Target, a pyridoxamine 5'-phosphate oxidase family protein from Nakamurella flavida: MADDKTGAAKVAELAKDIRIAMLTTMDAEGHHISRPMAQQEVEFDGDLWFFAERTSRKVQHITANSEVGVTLSSNDTWISLEGEAVVVDDLAKKKELWNAFVGAWFTDGPEDPNVVLIKIEAHGAEYWDSPGGRIATVISFVKAKVTGKPYDGGENERVDL

Starting design, an 86-residue minibinder: QSEKEKIKKIFKEFKKELKSQLESEEKALKNHKEFTKGKRSPSTEKLEKIFENNIKVLKEFLEAMENGDNYSPESIRKFMRNMLLH

Folding the sequences together gives this model.
């Protein structure tokens, strides 16, 4: 079995400087709903953190169906994650992540009961790390769950987290 | 006044970040289409739809931010909180 920690560390390294993530949740009718989110932290194991309002559609969706998708893109890197979202109401963690951007919108501070965190516990990832964008962006081989696909250039790897 | 300038600056910076993200998503879609020309599969179609949806969503958010031009911190906060409810 492939080393999941090595792959997760690579995803975290690639994602750490990508500020905007596209979070996709599923509504009650089964539609995929996406919105931009400001990434607060990428943990070493590839977990992501976002602030959200407790009454938001995304929190309602996650509560009903925790499976989500997340994509992160920059000039040279594209990451697609699959995972489970968990709504976290932990004051210590909110204080740890609190910053000027978040505070501009939530003026009552981290103790505001309407402010929650969304933690994305990733369980799968694919990424592309192809400088310049013109070199063939490669769908490549796989760790334990996606086998049989040859490596054919660039950095593309599905990571089981 | 200082608060008004701070809120407008943060709003403007976030809009700039979304514009940069839109450019990245458009580049990803273009590269994906070039790479997958003649190689259509469920996997390539899934990725194409993801990029197309992201581009659509980012354009809608950016258009709303252009239409939400306002001079008071309260109005900008209300607009941004409404977007965060999405």
């Amino acid at each position: 079995m492939a080393d999941d920690k090595t792959g997760a560390a690579k995803v975290a390294e690639l994602a750490k400087d990508i500020r905007i993530a596209m979070l996709t949740t599923m509504d009650a009718e089964g539609h995929h709903i996406s919105r931009p989110m400001a990434q607060q932290e990428v943990e070493f194991d590839g977990d992501l953190w976002f602030f959200a309002e407790r009454t938001s559609r995304k929190v309602q969706h996650i509560t009903a169906n925790s499976e989500v998708g997340v994509t992160l893109s920059s000039n040279d890197t594209w990451i697609s994650l699959e995972g489970e979202a968990v709504v976290v109401d932990d004051l210590a963690k909110k204080k740890e992540l609190w910053n000027a951007f978040v505070g501009a919108w939530f003026t009552d501070g981290p103790e505001d009961p309407n402010v929650v965190l969304i933690k994305i516990e990733a369980h799968g990832a694919e990424y592309w790390d192809s400088p310049g964008g013109r070199i063939a962006t490669v769908i490549s081989f796989v760790k334990a769950k996606v086998t049989g696909k040859p490596y054919d250039g660039g950095e593309n790897e599905r990571v089981d987290l | 006044q200082s608060e008004k300038e701070k809120i407008k600056k943060i709003f403007k910076e976030f809009k700039k970040e979304l514009k940069s993200q839109l450019e990245s998503e458009e580049k990803a879609l273009k590269n994906h289409k070039e790479f997958t020309k003649g190689k259509r599969s469920p996997s390539t179609e899934k990725l194409e739809k993801i990029f197309e949806n992201n581009i659509k969503v980012l354009k809608e958010f950016l258009e709303a931010m252009e239409n939400g031009d306002n001079y008071s911190p309260e109005s900008i906060r209300k607009f941004m909180r409404n977007m965060l409810l999405h």

The site spanned a strand surface of the target, including Ile20, Met22, Pro36, Thr71 and Trp78, and a neighbouring patch formed by Phe101, Ala104, Trp105 and Phe106. Charged target residues such as Arg19, Glu53 and Glu126 lay nearby. All three binder helices made contact with the target. Structures and outcomes alike were computed, and none was checked by experiment. Each candidate carried changes to the parent sequence, meaning the best binder up to that point, and was compared with it.

## Candidate 1: Thr44Ile

Thr44, in binder helix 2, had no lasting contact with the target. With Thr44Ile the ranking was essentially unchanged, and the parent sequence was kept. Isoleucine found no steady partner either, which probably explains why the added hydrophobicity made no difference.

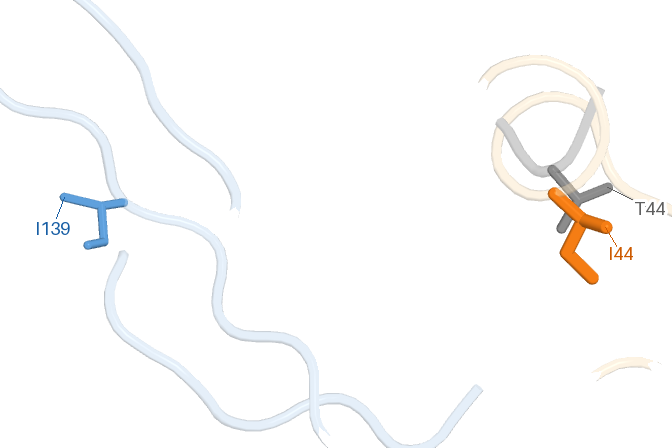
Thr44Ile is shown with target Ile139, with the old side chain in gray, the new one in orange and the target in blue. Throughout, dashed lines are the polar contacts of just the one model drawn; some don't hold up in repeat predictions, and the text doesn't count them.

## Candidate 2: Asn54Glu

Asn54Glu replaced a helix 2 amide that rested on target Met22 and hydrogen-bonded to target Thr71. Predicted affinity fell sharply, and the change was dropped. Glutamate kept both partners and the hydrogen bond, so lost contacts did not explain the result. A plausible cause was the cost of partly burying a charge beside uncharged residues.

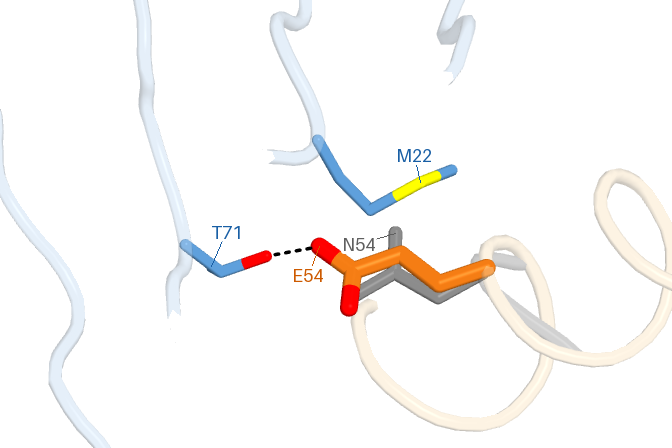
Asn54Glu is shown with target Met22 and Thr71.

## Candidate 3: Leu85Phe

At the end of binder helix 3, Leu85 lay against target Glu53 and Ser56 and shared a backbone hydrogen bond with target Arg57. Leu85Phe ranked higher and became the parent sequence.

The pose shifted, placing the ring among target Phe51, Ala52, Trp105 and Phe106 and moving the backbone bond to target Glu53. Binder Leu84 traded target Trp105 and Lys58 for Phe101. The aromatic cluster probably suited a nonpolar side chain better than the polar surface that leucine had occupied.

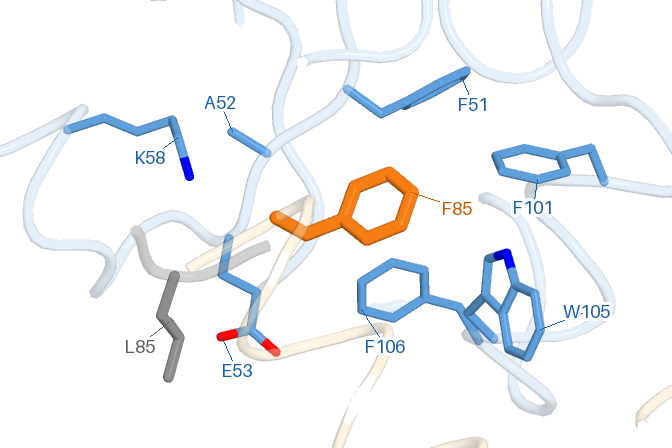
Leu85Phe is shown with target Phe51, Ala52, Glu53, Trp105 and Phe106, with the old binder laid onto the new pose.

## Candidate 4: Leu18Arg + Ser24Ala

Both changes fell in helix 1, where Leu18 covered target Ile20 and Pro36, and Ser24 sat against target Ser73 and Ser74. The predicted effect was strongly negative, and neither was retained.

Arg18 reached the same nonpolar residues, whereas Ala24 only grazed target Ser74 and Trp78. Binder Gln21 also stopped hydrogen-bonding to target Ser73. A charge on a hydrophobic patch, a loosened polar edge, or both could have been responsible.

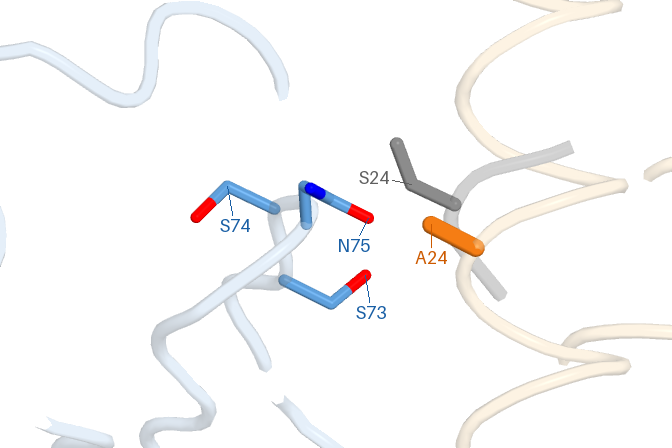
Ser24Ala is shown with target Ser73, Ser74 and Asn75.

## Candidate 5: Phe51Pro + Phe85Trp

Binder Phe51, in helix 2, contacted target Trp78, while binder Phe85 occupied the aromatic cluster. Changing them to proline and tryptophan, respectively, gave a candidate that ranked lower and was set aside.

Pro51 still met target Trp78, but Trp85 lay outside the cluster, against target Arg57. Tryptophan may have been too large for that space, and proline may have strained the helix. The two effects could not be separated.

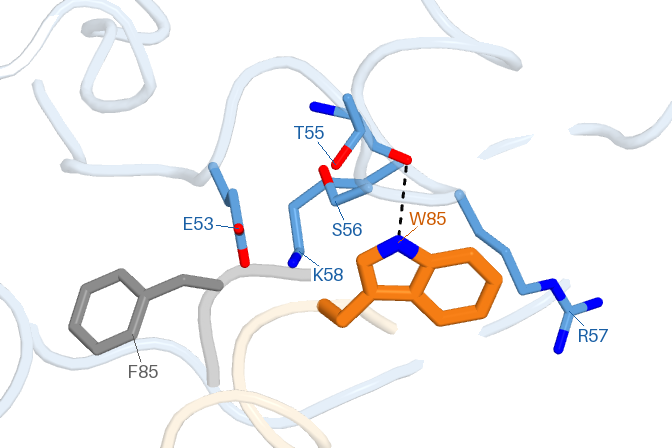
Phe85Trp is shown with target Glu53 and Thr55 through Lys58, with the old binder laid onto the new pose.

## Candidate 6: Phe35Trp + Arg81Phe

Phe35 of helix 1 leaned on target Arg134. Arg81 of helix 3 lay along target Trp105 and Phe106 and hydrogen-bonded to the Trp105 backbone. With the two aromatic replacements, predicted affinity fell, and the parent sequence stood.

Trp35 moved to target Trp128. Phe81 touched target Glu53, Trp105 and Phe106 but could not supply the hydrogen bond, and binder Phe14 and Ile76 lost their contacts with target Phe101 and Trp105, respectively. Any of these differences may have contributed.

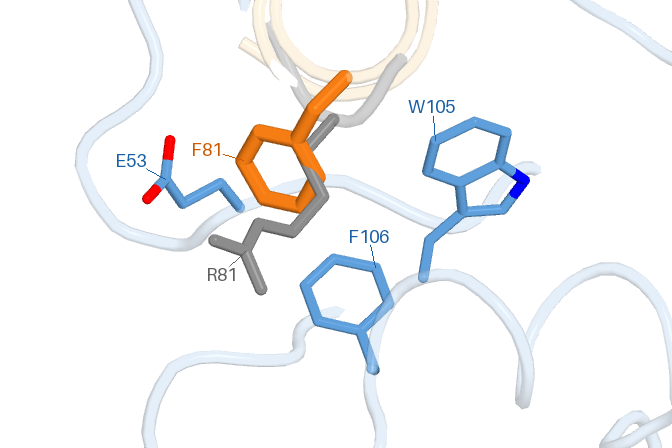
Arg81Phe is shown with target Glu53, Trp105 and Phe106.

## Candidate 7: Lys39Glu

Lys39Glu reversed the charge of a binder loop residue that had no stable target partner. The predicted effect was neutral, and the change was not carried forward. Glu39 likewise stayed free of the target, suggesting that charge mattered little here.

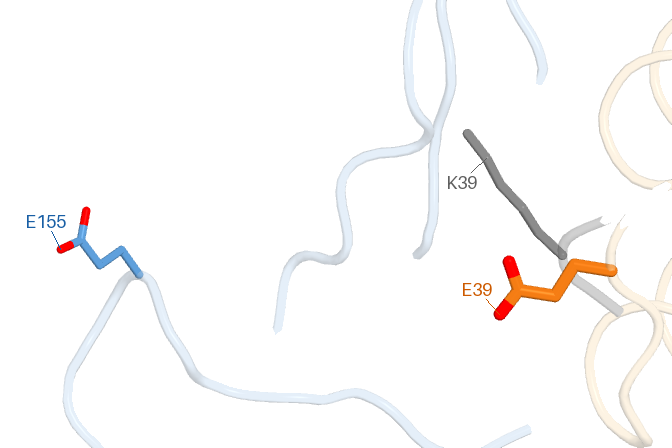
Lys39Glu is shown with target Glu155.

## Candidate 8: Phe14Leu

In helix 1, Phe14 bridged target Ile20 and Phe101. Phe14Leu ranked lower and was discarded. Leucine only brushed Ile20 and no longer reached Phe101, so hydrophobicity alone seemed insufficient. The ring's reach was probably needed to span the two surfaces.

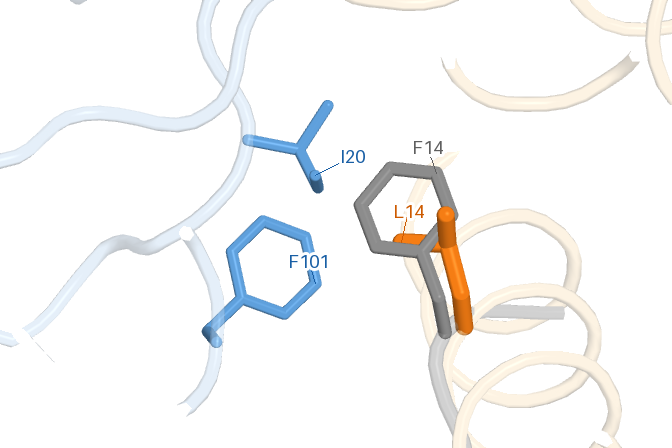
Phe14Leu is shown with target Ile20 and Phe101.

## Candidate 9: Ile50Leu + Arg81Trp

Ile50 of helix 2 made only marginal contact with target Thr71 and Trp78, and binder Arg81 engaged target Trp105 and Phe106. The predicted effect of changing both was negative, leaving the parent sequence in place.

Leu50 settled against target Thr71, while Trp81 met target Glu53 and Phe106 but gave up Trp105. Binder Gln21 lost its hydrogen bonding to target Ser73. These losses may have outweighed new hydrogen bonds from binder His32 and Ser43, although neither change was tested alone.

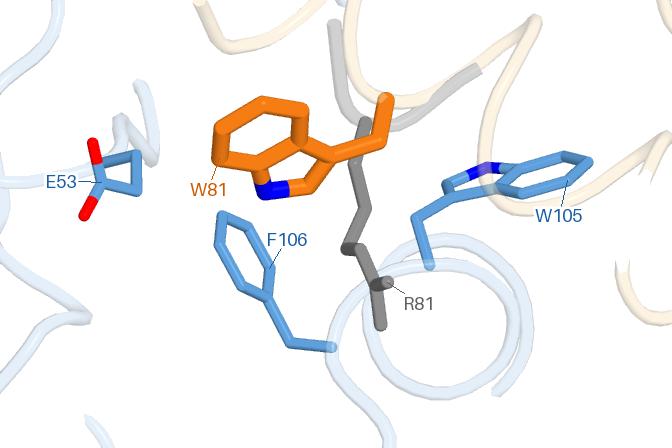
Arg81Trp is shown with target Glu53, Trp105 and Phe106.

## Candidate 10: His32Phe + Arg81Gln

His32Phe replaced a helix 1 residue that skimmed target Trp128, and Arg81Gln removed the charge beside target Trp105 and Phe106. The candidate ranked lower and was not kept.

Phe32 contacted target Ile135, and Gln81 preserved arginine's packing and hydrogen bond, so the contacts offered no clear explanation. Losing a positive charge near target Glu53, arginine's salt-bridge partner in the starting design, was one possibility, but His32Phe could equally have mattered.

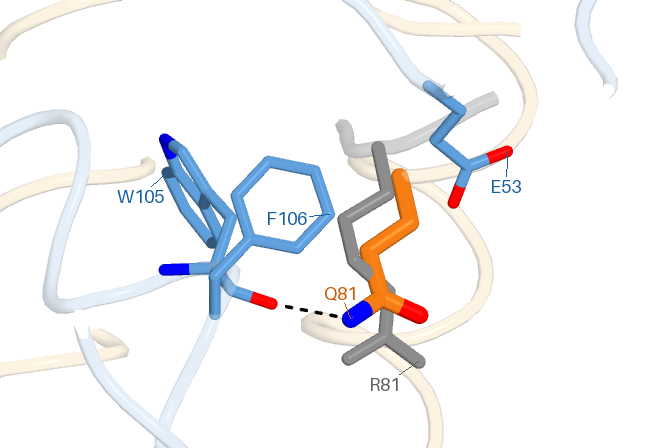
Arg81Gln is shown with target Glu53, Trp105 and Phe106.

## Candidate 11: Ala28Leu + Ser43Lys

Two small residues were enlarged: Ala28 of helix 1, which scarcely reached target Trp78, and Ser43 of helix 2, which had no consistent contact. Predicted affinity rose, and both changes entered the parent sequence.

Leu28 fitted against target Ser73 and Trp128. Lys43 formed a salt bridge with target Glu126 and touched target Leu161, while binder Phe35 and Phe51 gained contacts nearby. The longer side chains apparently extended the interface, though the share of each was unresolved.

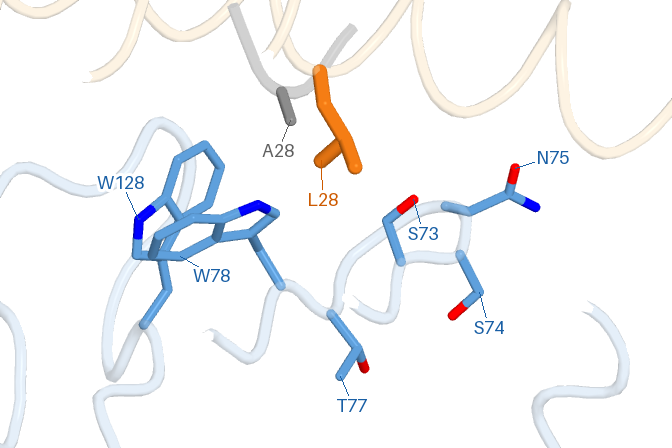
Ala28Leu is shown with target Ser73, Ser74, Trp78 and Trp128.

## Candidate 12: Leu28His

Leu28His put a polar ring in place of the leucine lying against target Ser73 and Trp128. Predicted affinity held roughly level, so the parent sequence kept leucine.

His28 hydrogen-bonded to the backbones of target Ser74 and Thr77 and rested on target Trp78. Binder Ser24 gained a hydrogen bond to target Ser73, while binder Gln21 and Glu25 lost theirs to that side chain. One set of interactions seemed to replace another of similar value.

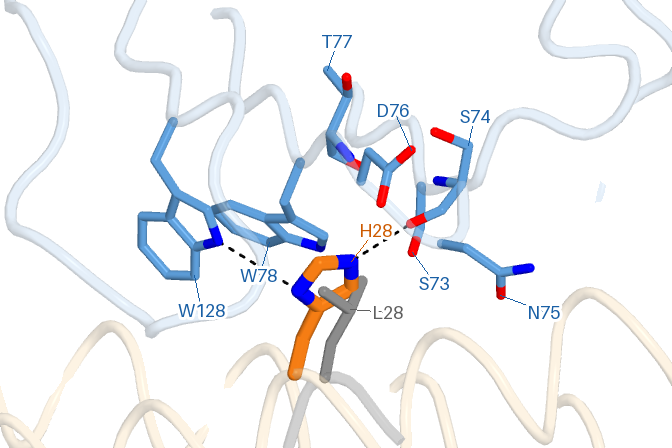
Leu28His is shown with target Ser73 through Trp78 and Trp128.

## Candidate 13: Leu28His + Leu84Phe

Leu28His, beside target Ser73 and Trp128, was paired with a change at Leu84 of helix 3, which touched target Phe101. The combination ranked higher and was adopted as the parent sequence.

His28 repeated the contacts seen in candidate 12. Phe84 lay on target Pro36, and binder Phe14 gained target Ala38, although binder Ile7 lost target Ala104. Because Leu28His alone had been neutral, the gain pointed to Leu84Phe, at least alongside His28. Favorable packing of an aromatic ring on proline was a likely reason.

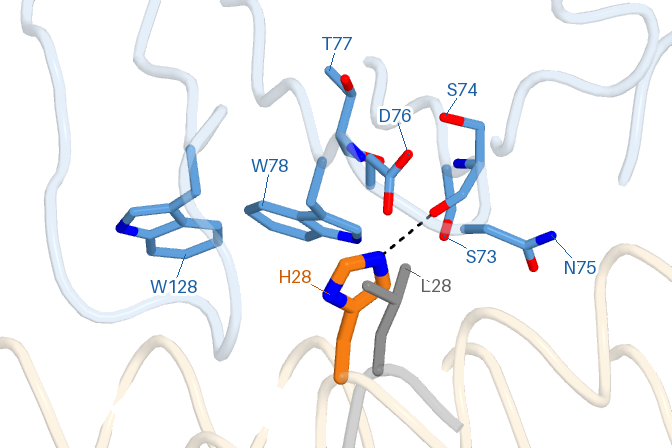
Leu28His is shown in this candidate with target Ser73 through Trp78 and Trp128.

## Candidate 14: Leu18Phe + Arg77Lys

Binder Leu18 now touched target Ile20. Arg77 of helix 3 hydrogen-bonded to the backbone of target Ala104 and lay across target Trp105 and Thr107. When both were replaced, predicted affinity fell, and the pair was dropped.

Phe18 reached target Ile20 and Pro36. Lys77 kept target Trp105, bonding to it through its own backbone, but lost Ala104 and Thr107. Binder Ile10, Phe14 and Val57 also lost contacts. Lysine may have been a poor substitute for arginine's broad guanidinium group, or the larger Phe18 may have displaced its neighbours.

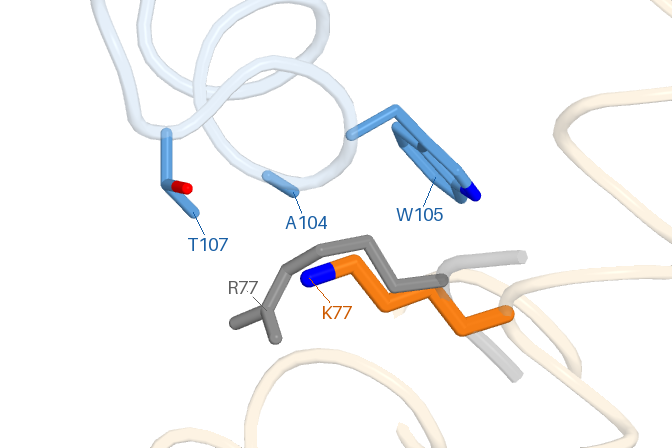
Arg77Lys is shown with target Ala104, Trp105 and Thr107.

## Candidate 15: Ile76Phe + Arg81Glu

In helix 3, Ile76 and Arg81 both contacted target Trp105, with arginine also bonding to its backbone and touching target Phe106. This candidate ranked far lower and was rejected.

Phe76 stayed on Trp105, but Glu81 lost arginine's contacts and sat close to the similarly charged target Glu53. Binder Ile10, Phe14 and Arg77 lost contacts too. Charge repulsion was a likely contributor, although crowding by Phe76 could not be excluded.

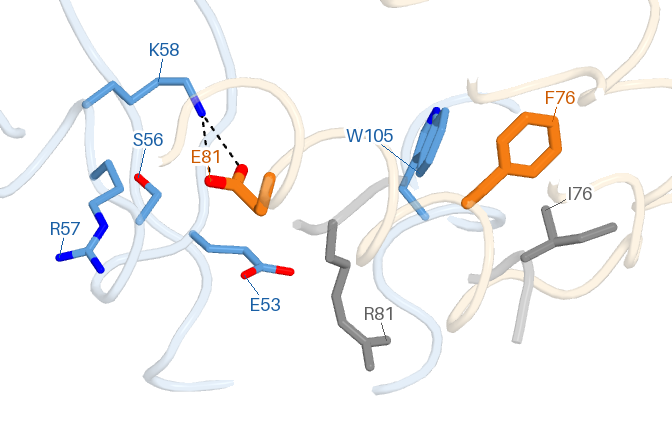
Ile76Phe + Arg81Glu is shown with target Glu53, Ser56, Arg57, Lys58 and Trp105, with the old binder laid onto the new pose.

## The resulting design

Candidate 13 was the best design overall: QSEKEKIKKIFKEFKKELKSQLESEEKHLKNHKEFTKGKRSPKTEKLEKIFENNIKVLKEFLEAMENGDNYSPESIRKFMRNMFFH

It differed from the starting design by Ala28His + Ser43Lys + Leu84Phe + Phe85 in place of leucine. It ranked far higher than the start, and its interface was predicted with confidence.

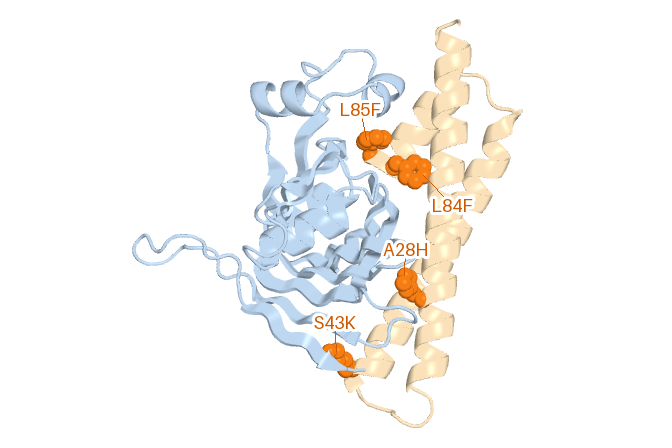
The whole final complex is shown with the target in pale blue, the binder in pale orange and the changed side chains as orange spheres.

## What the predictions favored

The predictions favored phenylalanine at three binder positions: 14, spanning target Ile20 and Phe101; 84, on target Pro36; and 85, among target Phe51, Trp105 and Phe106. Binder Ile10, Val57, Leu58, Phe61 and Met80 supplied further nonpolar contact but were never varied.

Around this core, the preferred design had neutral Asn54 at target Thr71, and Arg77 and Arg81 bonded to the backbone of target Ala104 and Trp105. Every candidate lacking either arginine ranked lower, though each carried a second change. Lys43 facing target Glu126 was favored together with a larger residue at binder position 28, where leucine and histidine served about equally.

The clearest things to avoid were an acid at binder position 54 and the smaller leucine at 14. Paired changes also cautioned against an acid at 81 near target Glu53, charge or extra bulk at 18, alanine at 24, proline at 51 and tryptophan at 85. The changes at binder positions 39 and 44, which lacked steady target contact, offered no predicted gain.